# Antibody recognition of an anti-restriction nuclease

The target was an anti-restriction nuclease, or possibly one domain of it. Its binding site was largely helical and rich in acidic side chains, interspersed with aliphatic and aromatic ones.

Target sequence: MIIDSQSVVQYTIKIDILEELYKFLPNLYYSIVNELVEELHLENNDFLIGTYKDLSKAGYFYVIPAPGKSIDDVLKTIMIYVHDYEIEDYFE

Starting antibody Fv: VH: EVQLVESGGGLVQPGGSLRLSCAASGFTKPPGQMHWVRQSPGKGLEWVARILVGSGGTRYADSVKGRFTISADTSKNTAYLQMNSLRAEDTAIYYCSRFVVYYGISLPYWGQGTLVTVSS VL: DIQMTQSPILLSASVGDRVTITCRASQDIYSNLAWYQQRTNGSPRLLIYSASSLASGVPSRFSGSRSGTDFTLTISSLQPEDEADYYCQQNFGYPWTFGAGTKVEIK

Co-folded model of the target and the binder:
Amino acid sequence: MIIDSQSVVQYTIKIDILEELYKFLPNLYYSIVNELVEELHLENNDFLIGTYKDLSKAGYFYVIPAPGKSIDDVLKTIMIYVHDYEIEDYFE
Amino acid sequence: EVQLVESGGGLVQPGGSLRLSCAASGFTKPPGQMHWVRQSPGKGLEWVARILVGSGGTRYADSVKGRFTISADTSKNTAYLQMNSLRAEDTAIYYCSRFVVYYGISLPYWGQGTLVTVSS
Amino acid sequence: DIQMTQSPILLSASVGDRVTITCRASQDIYSNLAWYQQRTNGSPRLLIYSASSLASGVPSRFSGSRSGTDFTLTISSLQPEDEADYYCQQNFGYPWTFGAGTKVEIK
């Protein structure tokens, strides 16, 4: 049985601090993003997240919340993981 | 001055338990990520575990998975390693270390280490 | 797991010598390699991160380089205080793994 498409919606989000990291340290960006996506999938069943292969999309992610999960709560979860990497400390 | 201080090491029999602590001080922000690394006489350095402090995400080496639990108490700036079902091969100096992204993905801050000896 | 094969195990050299330590990764890890120094009775100290970037406070005689899966730590002119154990460490994938270490002795 296929669930109604409004329960499975794809979003494109931009995480500004990761876009900034790519501009200055693209190899570190890929290392952190690789780990981030893996960690989010291992620890959460409430959404899917992935990257775009196009390099002009650095800092952009697709996010698919599970049925019944709000995009706002999913974004809060994602940002908790992003903040654990302390990326903003690099730019200060 | 930034400092990591491990404590809780000691002599324990096989099958026993110990809880290690790593107190962080002198940092301008609470750590986002803490690691444990051990060093044994015959095997050199071995990464043991890490915690993402905000999210609670944990990773363990296969050799300790199911026996060791890493945790953090942000109110005390302290990470812990609960070690259960200890074996002789767990004998090592245990270091805590803090990741910061400023030095790439690496471990620039290390404590002095605490010795754990597992022997009859 | 990603294995790090470090060589030599023991290196004996004179003050002023150029010293080279190598690590080979069992798979591509890109530039995700760090080098640590550990003096007798000391804790590890970060020397090099991201394969070639010098950590703060580390003397410029230390350098790191990468060629594919081969990584090199070089001390351009060995000093007495450089007598220590040296370890490489990959941080590309969990579990993070270290080389077996290289002991550097002054003749």
């Amino acid at each position: 049985m296929i669930i109604d498409s409004q329960s499975v919606v794809q979003y494109t989000i931009k995480i500004d601090i990761l876009e900034e990291l790519y501009k200055f340290l693209p190899n570190l960006y890929y290392s952190i993003v690789n780990e981030l996506v893996e960690e989010l999938h291992l620890e959460n069943n409430d959404f899917l997240i992935g990257t775009y292969k196009d390099l002009s999309k650095a800092g952009y992610f697709y996010v698919i919340p599970a049925p019944g999960k709000s995009i706002d709560d999913v974004l809060k979860t994602i940002m908790i993981y992003v903040h654990d990497y302390e990326i903003e400390d690099y730019f200060e | 001055e930034v400092q990591l201080v491990e404590s809780g090491g000691g002599l324990v029999q096989p099958g026993g338990s110990l809880r290690l602590s790593c107190a962080a001080s002198g940092f301008t922000k609470p750590p986002g990520q803490m690691h444990w690394v051990r060093q044994s006489p015959g095997k050199g350095l071995e990464w043991v575990a890490r915690i993402l402090v905000g999210s609670g995400g944990t990773r363990y080496a296969d050799s300790v998975k199911g026996r060791f639990t890493i945790s953090a108490d942000t109110s005390k700036n302290t990470a812990y390693l609960q070690m259960n079902s200890l074996r002789a091969e767990d004998t090592a100096i245990y270091y805590c270390s803090r990741f910061v992204v400023y030095y790439g993905i690496s471990l620039p801050y290390w404590g002095q280490g605490t010795l754990v000896t597992v022997s009859s | 797991d990603i294995q790090m094969t470090q060589s030599p195990i023991l290196l004996s050299a004179s003050v002023g010598d150029r010293v080279t330590i190598t690590c080979r990764a069992s798979q591509d890890i890109y530039s995700n390699l760090a080098w640590y120094q550990q003096r007798t009775n000391g804790s590890p100290r970060l020397l090099i991160y991201s394969a070639s970037s010098l950590a703060s406070g580390v003397p410029s005689r230390f350098s790191g380089s990468r060629s594919g899966t081969d990584f090199t730590l070089t001390i351009s002119s060995l000093q007495p205080e450089d007598e220590a154990d040296y370890y490489c460490q990959q941080n590309f994938g969990y579990p993070w793994t270290f080389g077996a270490g290289t002991k550097v002795e002054i003749k």

Residues are numbered sequentially along each chain. Every structure and effect on binding described here was computed by a predictive model rather than measured.

In the starting design, the first running best, heavy-chain CDR-H2 hydrogen-bonded to target D84 and CDR-H3 covered target L28, I32, Y85, I87 and Y90. Basic heavy-chain residues paired with the surrounding carboxylates.

## 1. Heavy-chain G54N/S55N

The G54N/S55N pair was predicted to be deleterious. Both original CDR-H2 residues had hydrogen-bonded to target D84 through their backbones, while the serine also bonded through its hydroxyl and rested against target Y81. The model could not place the candidate reliably; the asparagines may have disturbed this close fit.

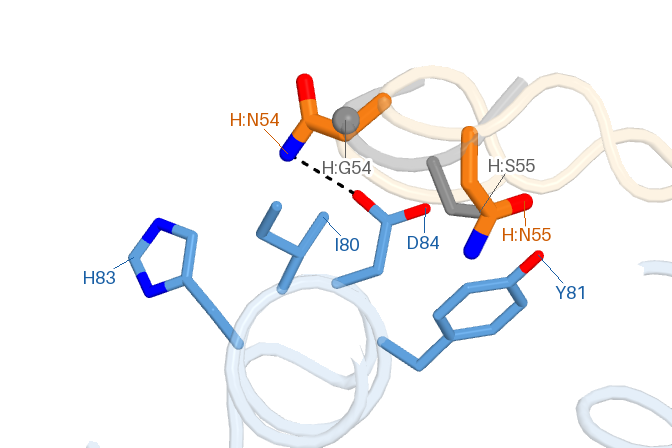
Heavy-chain G54N/S55N near target Y81 and D84, with old side chains gray, new ones orange and target residues blue. In every panel, a dashed line is a polar contact in that particular model; the discussion ignores those that don't recur across predictions.

## 2. Heavy-chain R50N/S55N

With R50N/S55N, the antibody was less likely to bind, by the model. Heavy-chain R50 in CDR-H2 had formed salt bridges with target E35 and E39, which neutral asparagine cannot make. No dependable complex emerged, and the lost charge could not be separated from the lost serine.

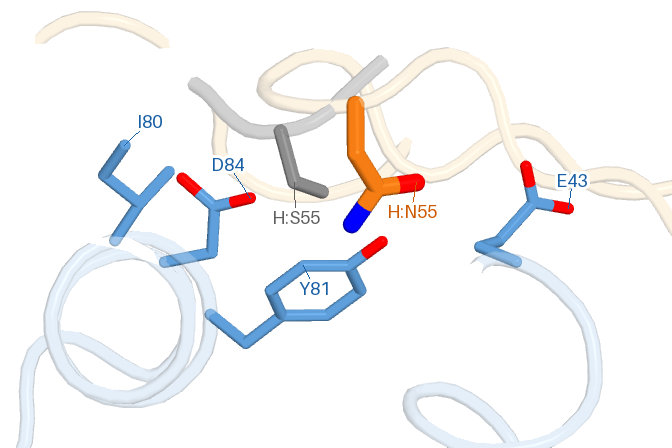
Heavy-chain S55N near target I80, Y81 and D84.

## 3. Light-chain Y30R/W96K

Y30R/W96K was expected to enhance affinity and became the running best. In CDR-L3, lysine formed a salt bridge with target E35 where tryptophan had made no persistent contact. E35 in turn lost its bonds to heavy-chain R50 and light-chain Y94. Neither residue at light-chain position 30 engaged the target steadily, so the lysine offered a plausible explanation, although it was not tested alone.

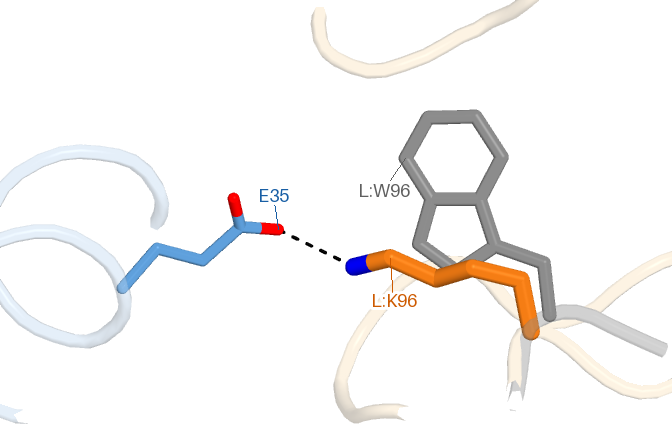
Light-chain W96K beside target E35.

## 4. Light-chain N32L

The single mutation N32L was expected to reduce affinity. In CDR-L1, a hydrogen bond to target S31 gave way to simple packing against it. The serine hydroxyl was probably better served by a polar partner.

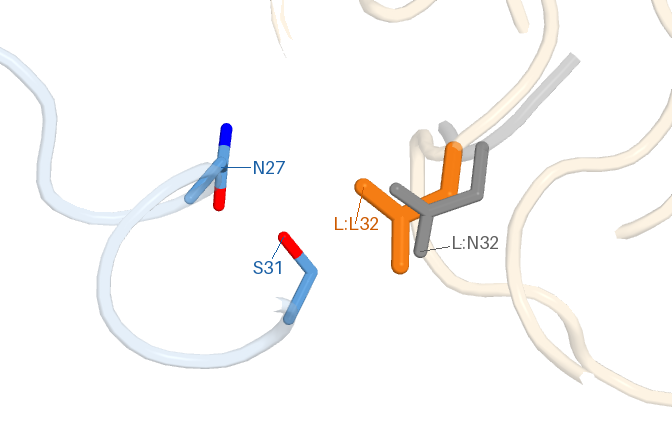
Light-chain N32L beside target N27 and S31.

## 5. Heavy-chain G32N/G54S

The model judged G32N/G54S less likely to bind. Both positions kept their backbone hydrogen bonds. The CDR-H1 asparagine added a bond to the backbone of target H83 and lay against D84 and E86, while the serine added a bond to D84. These richer contacts did not explain the result.

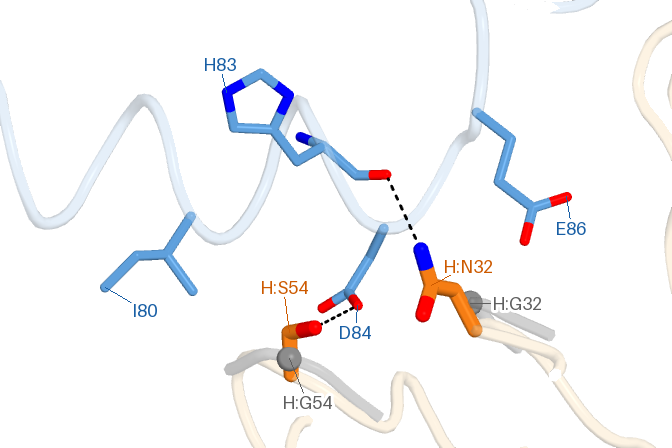
Heavy-chain G32N/G54S near target H83, D84 and E86.

## 6. Heavy-chain G54F/G104R

G54F/G104R was predicted to be strongly deleterious. Heavy-chain G54 had bonded to target D84, and G104 in CDR-H3 had grazed target L28; the candidate had no reliable binding geometry. Crowding by either large side chain, or a charge beside the leucine, might have been responsible.

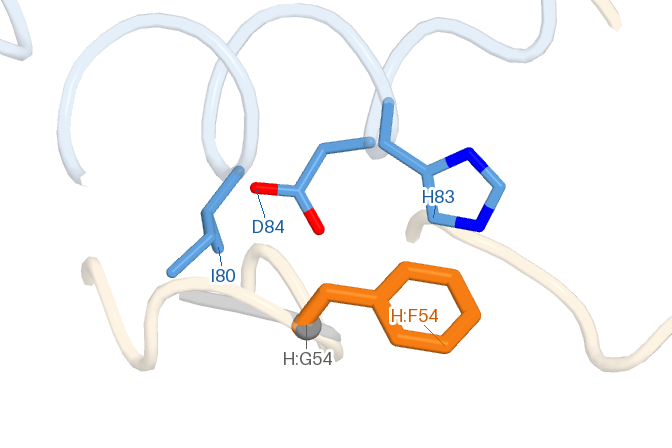
Heavy-chain G54F near target I80, H83 and D84.

## 7. Heavy-chain V100E/V101I/I105R

Reduced affinity was expected from V100E/V101I/I105R. Within CDR-H3, V100 had lacked a stable contact, V101 had met target I87 and Y90, and I105 had covered target L28, S31, I32 and E35. The new arrangement was uncertain, but charged residues may have suited this largely nonpolar patch poorly.

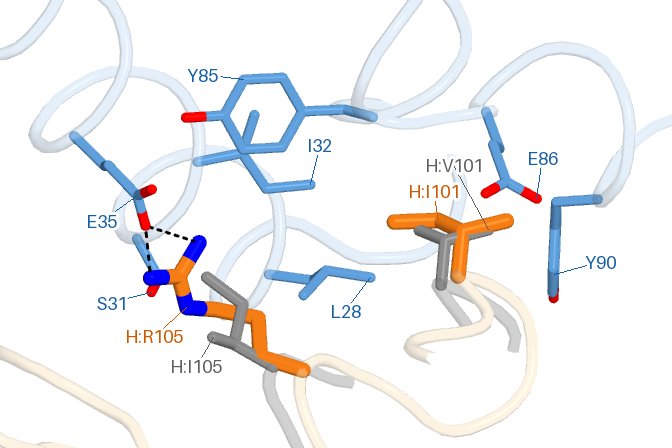
Heavy-chain V101I/I105R among target L28, I32, E35 and Y90.

## 8. Heavy-chain V101R

V101R alone made the antibody far less likely to bind, by the model. Valine had nestled against target I87 and Y90, and with arginine no convincing complex was found. Despite the target's overall acidity, this spot apparently called for a hydrophobic side chain.

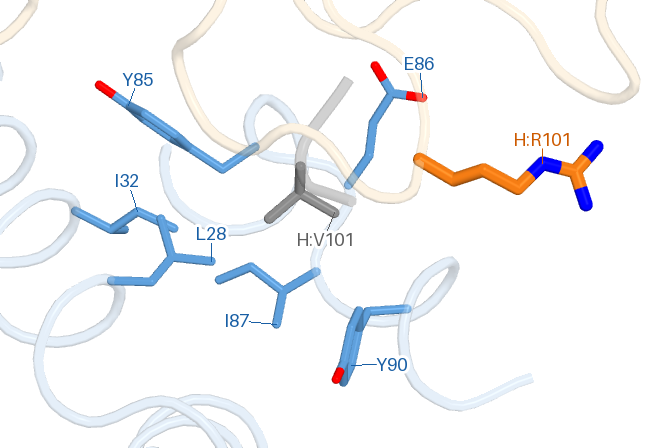
Heavy-chain V101R, superimposed on the earlier design's pose, near target L28, I87 and Y90.

## 9. Heavy-chain F99L/V101I and light-chain K96W

Combining F99L/V101I with the reversion K96W was predicted to be deleterious. Leucine lost the phenylalanine's packing against target Y85 and only brushed E86. Isoleucine kept target I87 but exchanged Y90 for L28 and I32. The lysine's salt bridge to target E35 vanished, although heavy-chain R50 and light-chain Y94 regained their bonds to it. Lost aromatic packing and the lost charge were both possible causes.

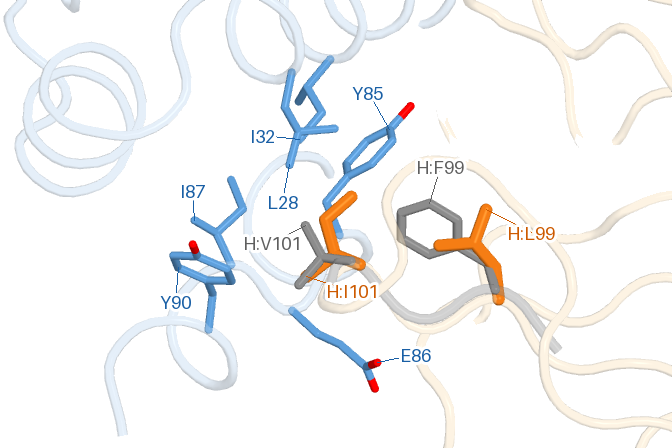
Heavy-chain F99L/V101I among target L28, I32, Y85 and I87.

## 10. Heavy-chain L52G/G54H/G57A

L52G/G54H/G57A was expected to enhance affinity greatly and was carried forward. Removing the leucine gave up packing on target E39, Y81 and D84. Histidine, however, lay against target H83 and D84 while preserving the backbone bond, and alanine reached target E43 and Y81. D84 also gained packing from heavy-chain Q33 and a backbone hydrogen bond from heavy-chain V53. Together, the mutations may have let CDR-H2 settle more closely around this aspartate.

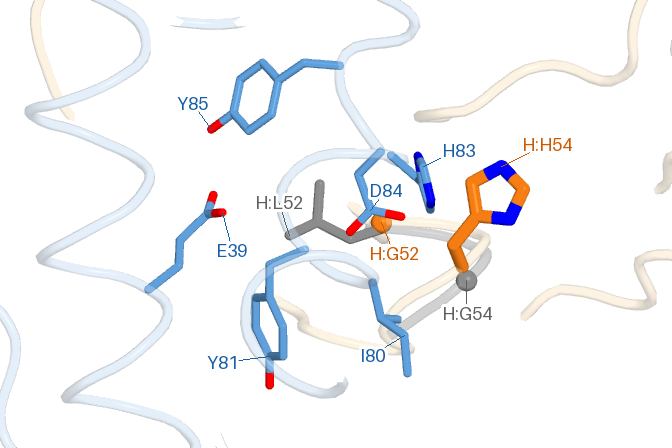
Heavy-chain L52G/G54H near target E39, Y81, H83 and D84.

## 11. Heavy-chain I105G

Predicted to be beneficial, I105G joined the running best. The isoleucine's packing on target L28, S31, I32 and E35 dwindled to a glancing contact with L28. Elsewhere, heavy-chain R59 bonded to the backbone of target E35 and shifted its packing from L42 to E38, and light-chain R30 bonded to target N27. Removing bulk perhaps allowed neighboring loops to seat better.

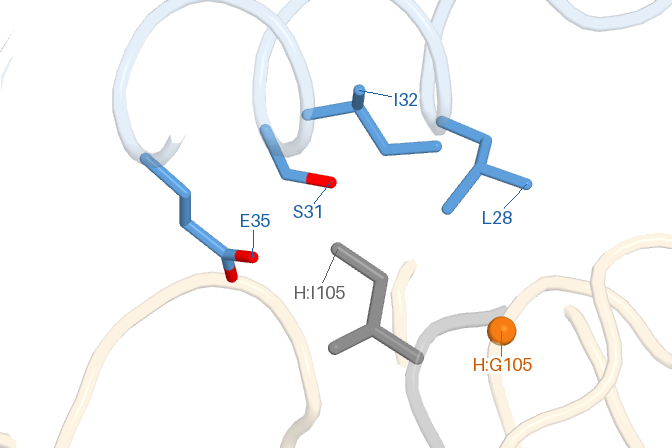
Heavy-chain I105G beside target L28, S31, I32 and E35.

## 12. Heavy-chain S55N/V101R

A large reduction in affinity was expected for S55N/V101R. The serine had bonded to target D84 and touched I80 and Y81, while the valine had contacted target L28, I87 and Y90. The candidate could not be positioned with confidence. Given candidate 8, the arginine may have been enough to cause this.

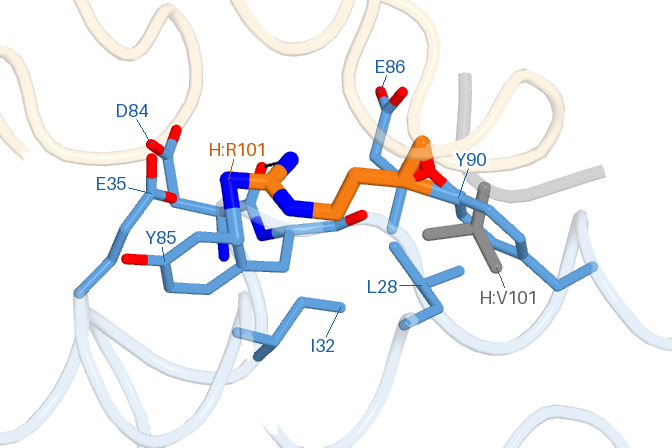
Heavy-chain V101R near target L28, I32, Y85 and Y90.

## 13. Heavy-chain K29R/H54V and light-chain R30F

The candidate carrying K29R/H54V and R30F was less likely to bind, by the model. In CDR-H1, arginine kept the salt bridge to target D89 but not to E92. Valine retained the histidine's contacts and added target I80. Phenylalanine still touched target N27, but without the hydrogen bond or the packing on target Y30.

Light-chain N91 and F92 gained backbone bonds to target S31, whereas heavy-chain A57 left target E43 and heavy-chain R59 lost its E35 bond and E38 packing. The losses presumably outweighed the gains, though no single mutation could be blamed.

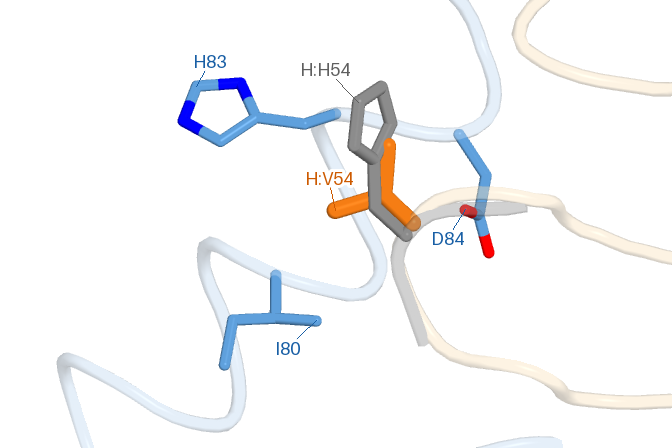
Heavy-chain H54V near target I80, H83 and D84.

## 14. Heavy-chain V53I

V53I was predicted to be neutral, and the running best kept valine. Either residue bonded to target D84 through its backbone, which probably made the extra methylene unimportant.

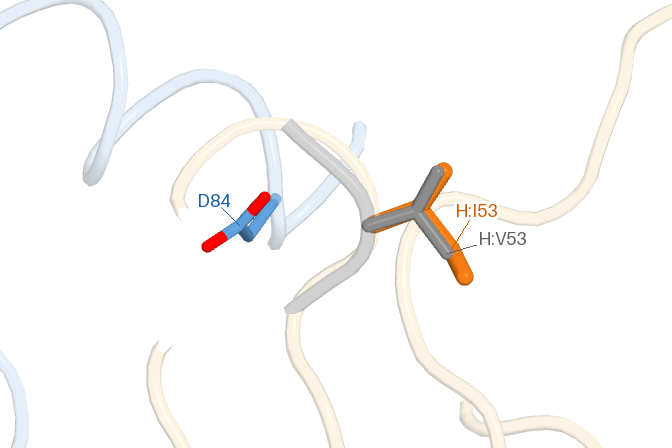
Heavy-chain V53I beside target D84.

## 15. Heavy-chain R59S/G105Q

The model rated R59S/G105Q far less likely to bind. Serine kept none of the arginine's contacts, including salt bridges to target E38 and E39. Glutamine packed against target L28 and bonded to S31 and E35, but heavy-chain V101 lost L28, and light-chain N32 lost its N27 packing and S31 bond. Both the missing charge and the restored bulk may have contributed.

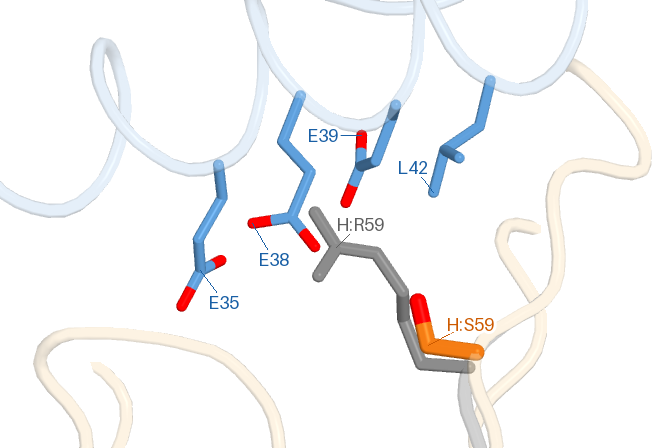
Heavy-chain R59S near target E35, E38, E39 and L42.

## The resulting design and the target's preferences

Candidate 11 was the overall best, far more likely to bind than the starting design, by the model. It carried heavy-chain L52G/G54H/G57A/I105G and light-chain Y30R/W96K.

Final sequences: VH: EVQLVESGGGLVQPGGSLRLSCAASGFTKPPGQMHWVRQSPGKGLEWVARIGVHSGATRYADSVKGRFTISADTSKNTAYLQMNSLRAEDTAIYYCSRFVVYYGGSLPYWGQGTLVTVSS VL: DIQMTQSPILLSASVGDRVTITCRASQDIRSNLAWYQQRTNGSPRLLIYSASSLASGVPSRFSGSRSGTDFTLTISSLQPEDEADYYCQQNFGYPKTFGAGTKVEIK

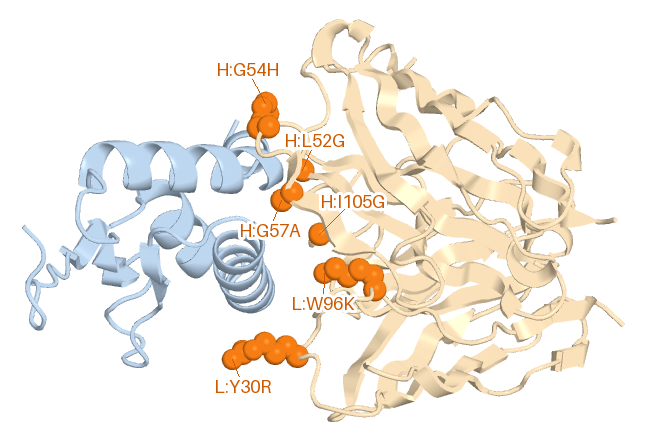
The final complex, with the target pale blue, the antibody pale orange and side chains changed from the start as orange spheres.

The predictions favored basic side chains facing particular target carboxylates: heavy-chain K29 at D89 and E92, R50 at E39, R59 at E38 and E39, and R98 at E86, with light-chain K96 at E35. The target's nonpolar patch of L28, Y85, I87 and Y90 suited aromatic heavy-chain F99 and Y102 and compact, hydrophobic V101.

Around target D84, the favored heavy-chain loop offered backbone hydrogen bonds from positions 53 to 55 and the S55 hydroxyl, with G52, H54 and A57 as a set. Polar light-chain R30 and N32 complemented target N27 and S31, and glycine was preferred to isoleucine at heavy-chain position 105.

The clearest changes to avoid were arginine at heavy-chain position 101 and leucine at light-chain position 32. Heavy-chain S55N and removal of R50 or R59 were disfavored too, but tested only in combinations. Added contacts alone did not reliably improve predicted binding.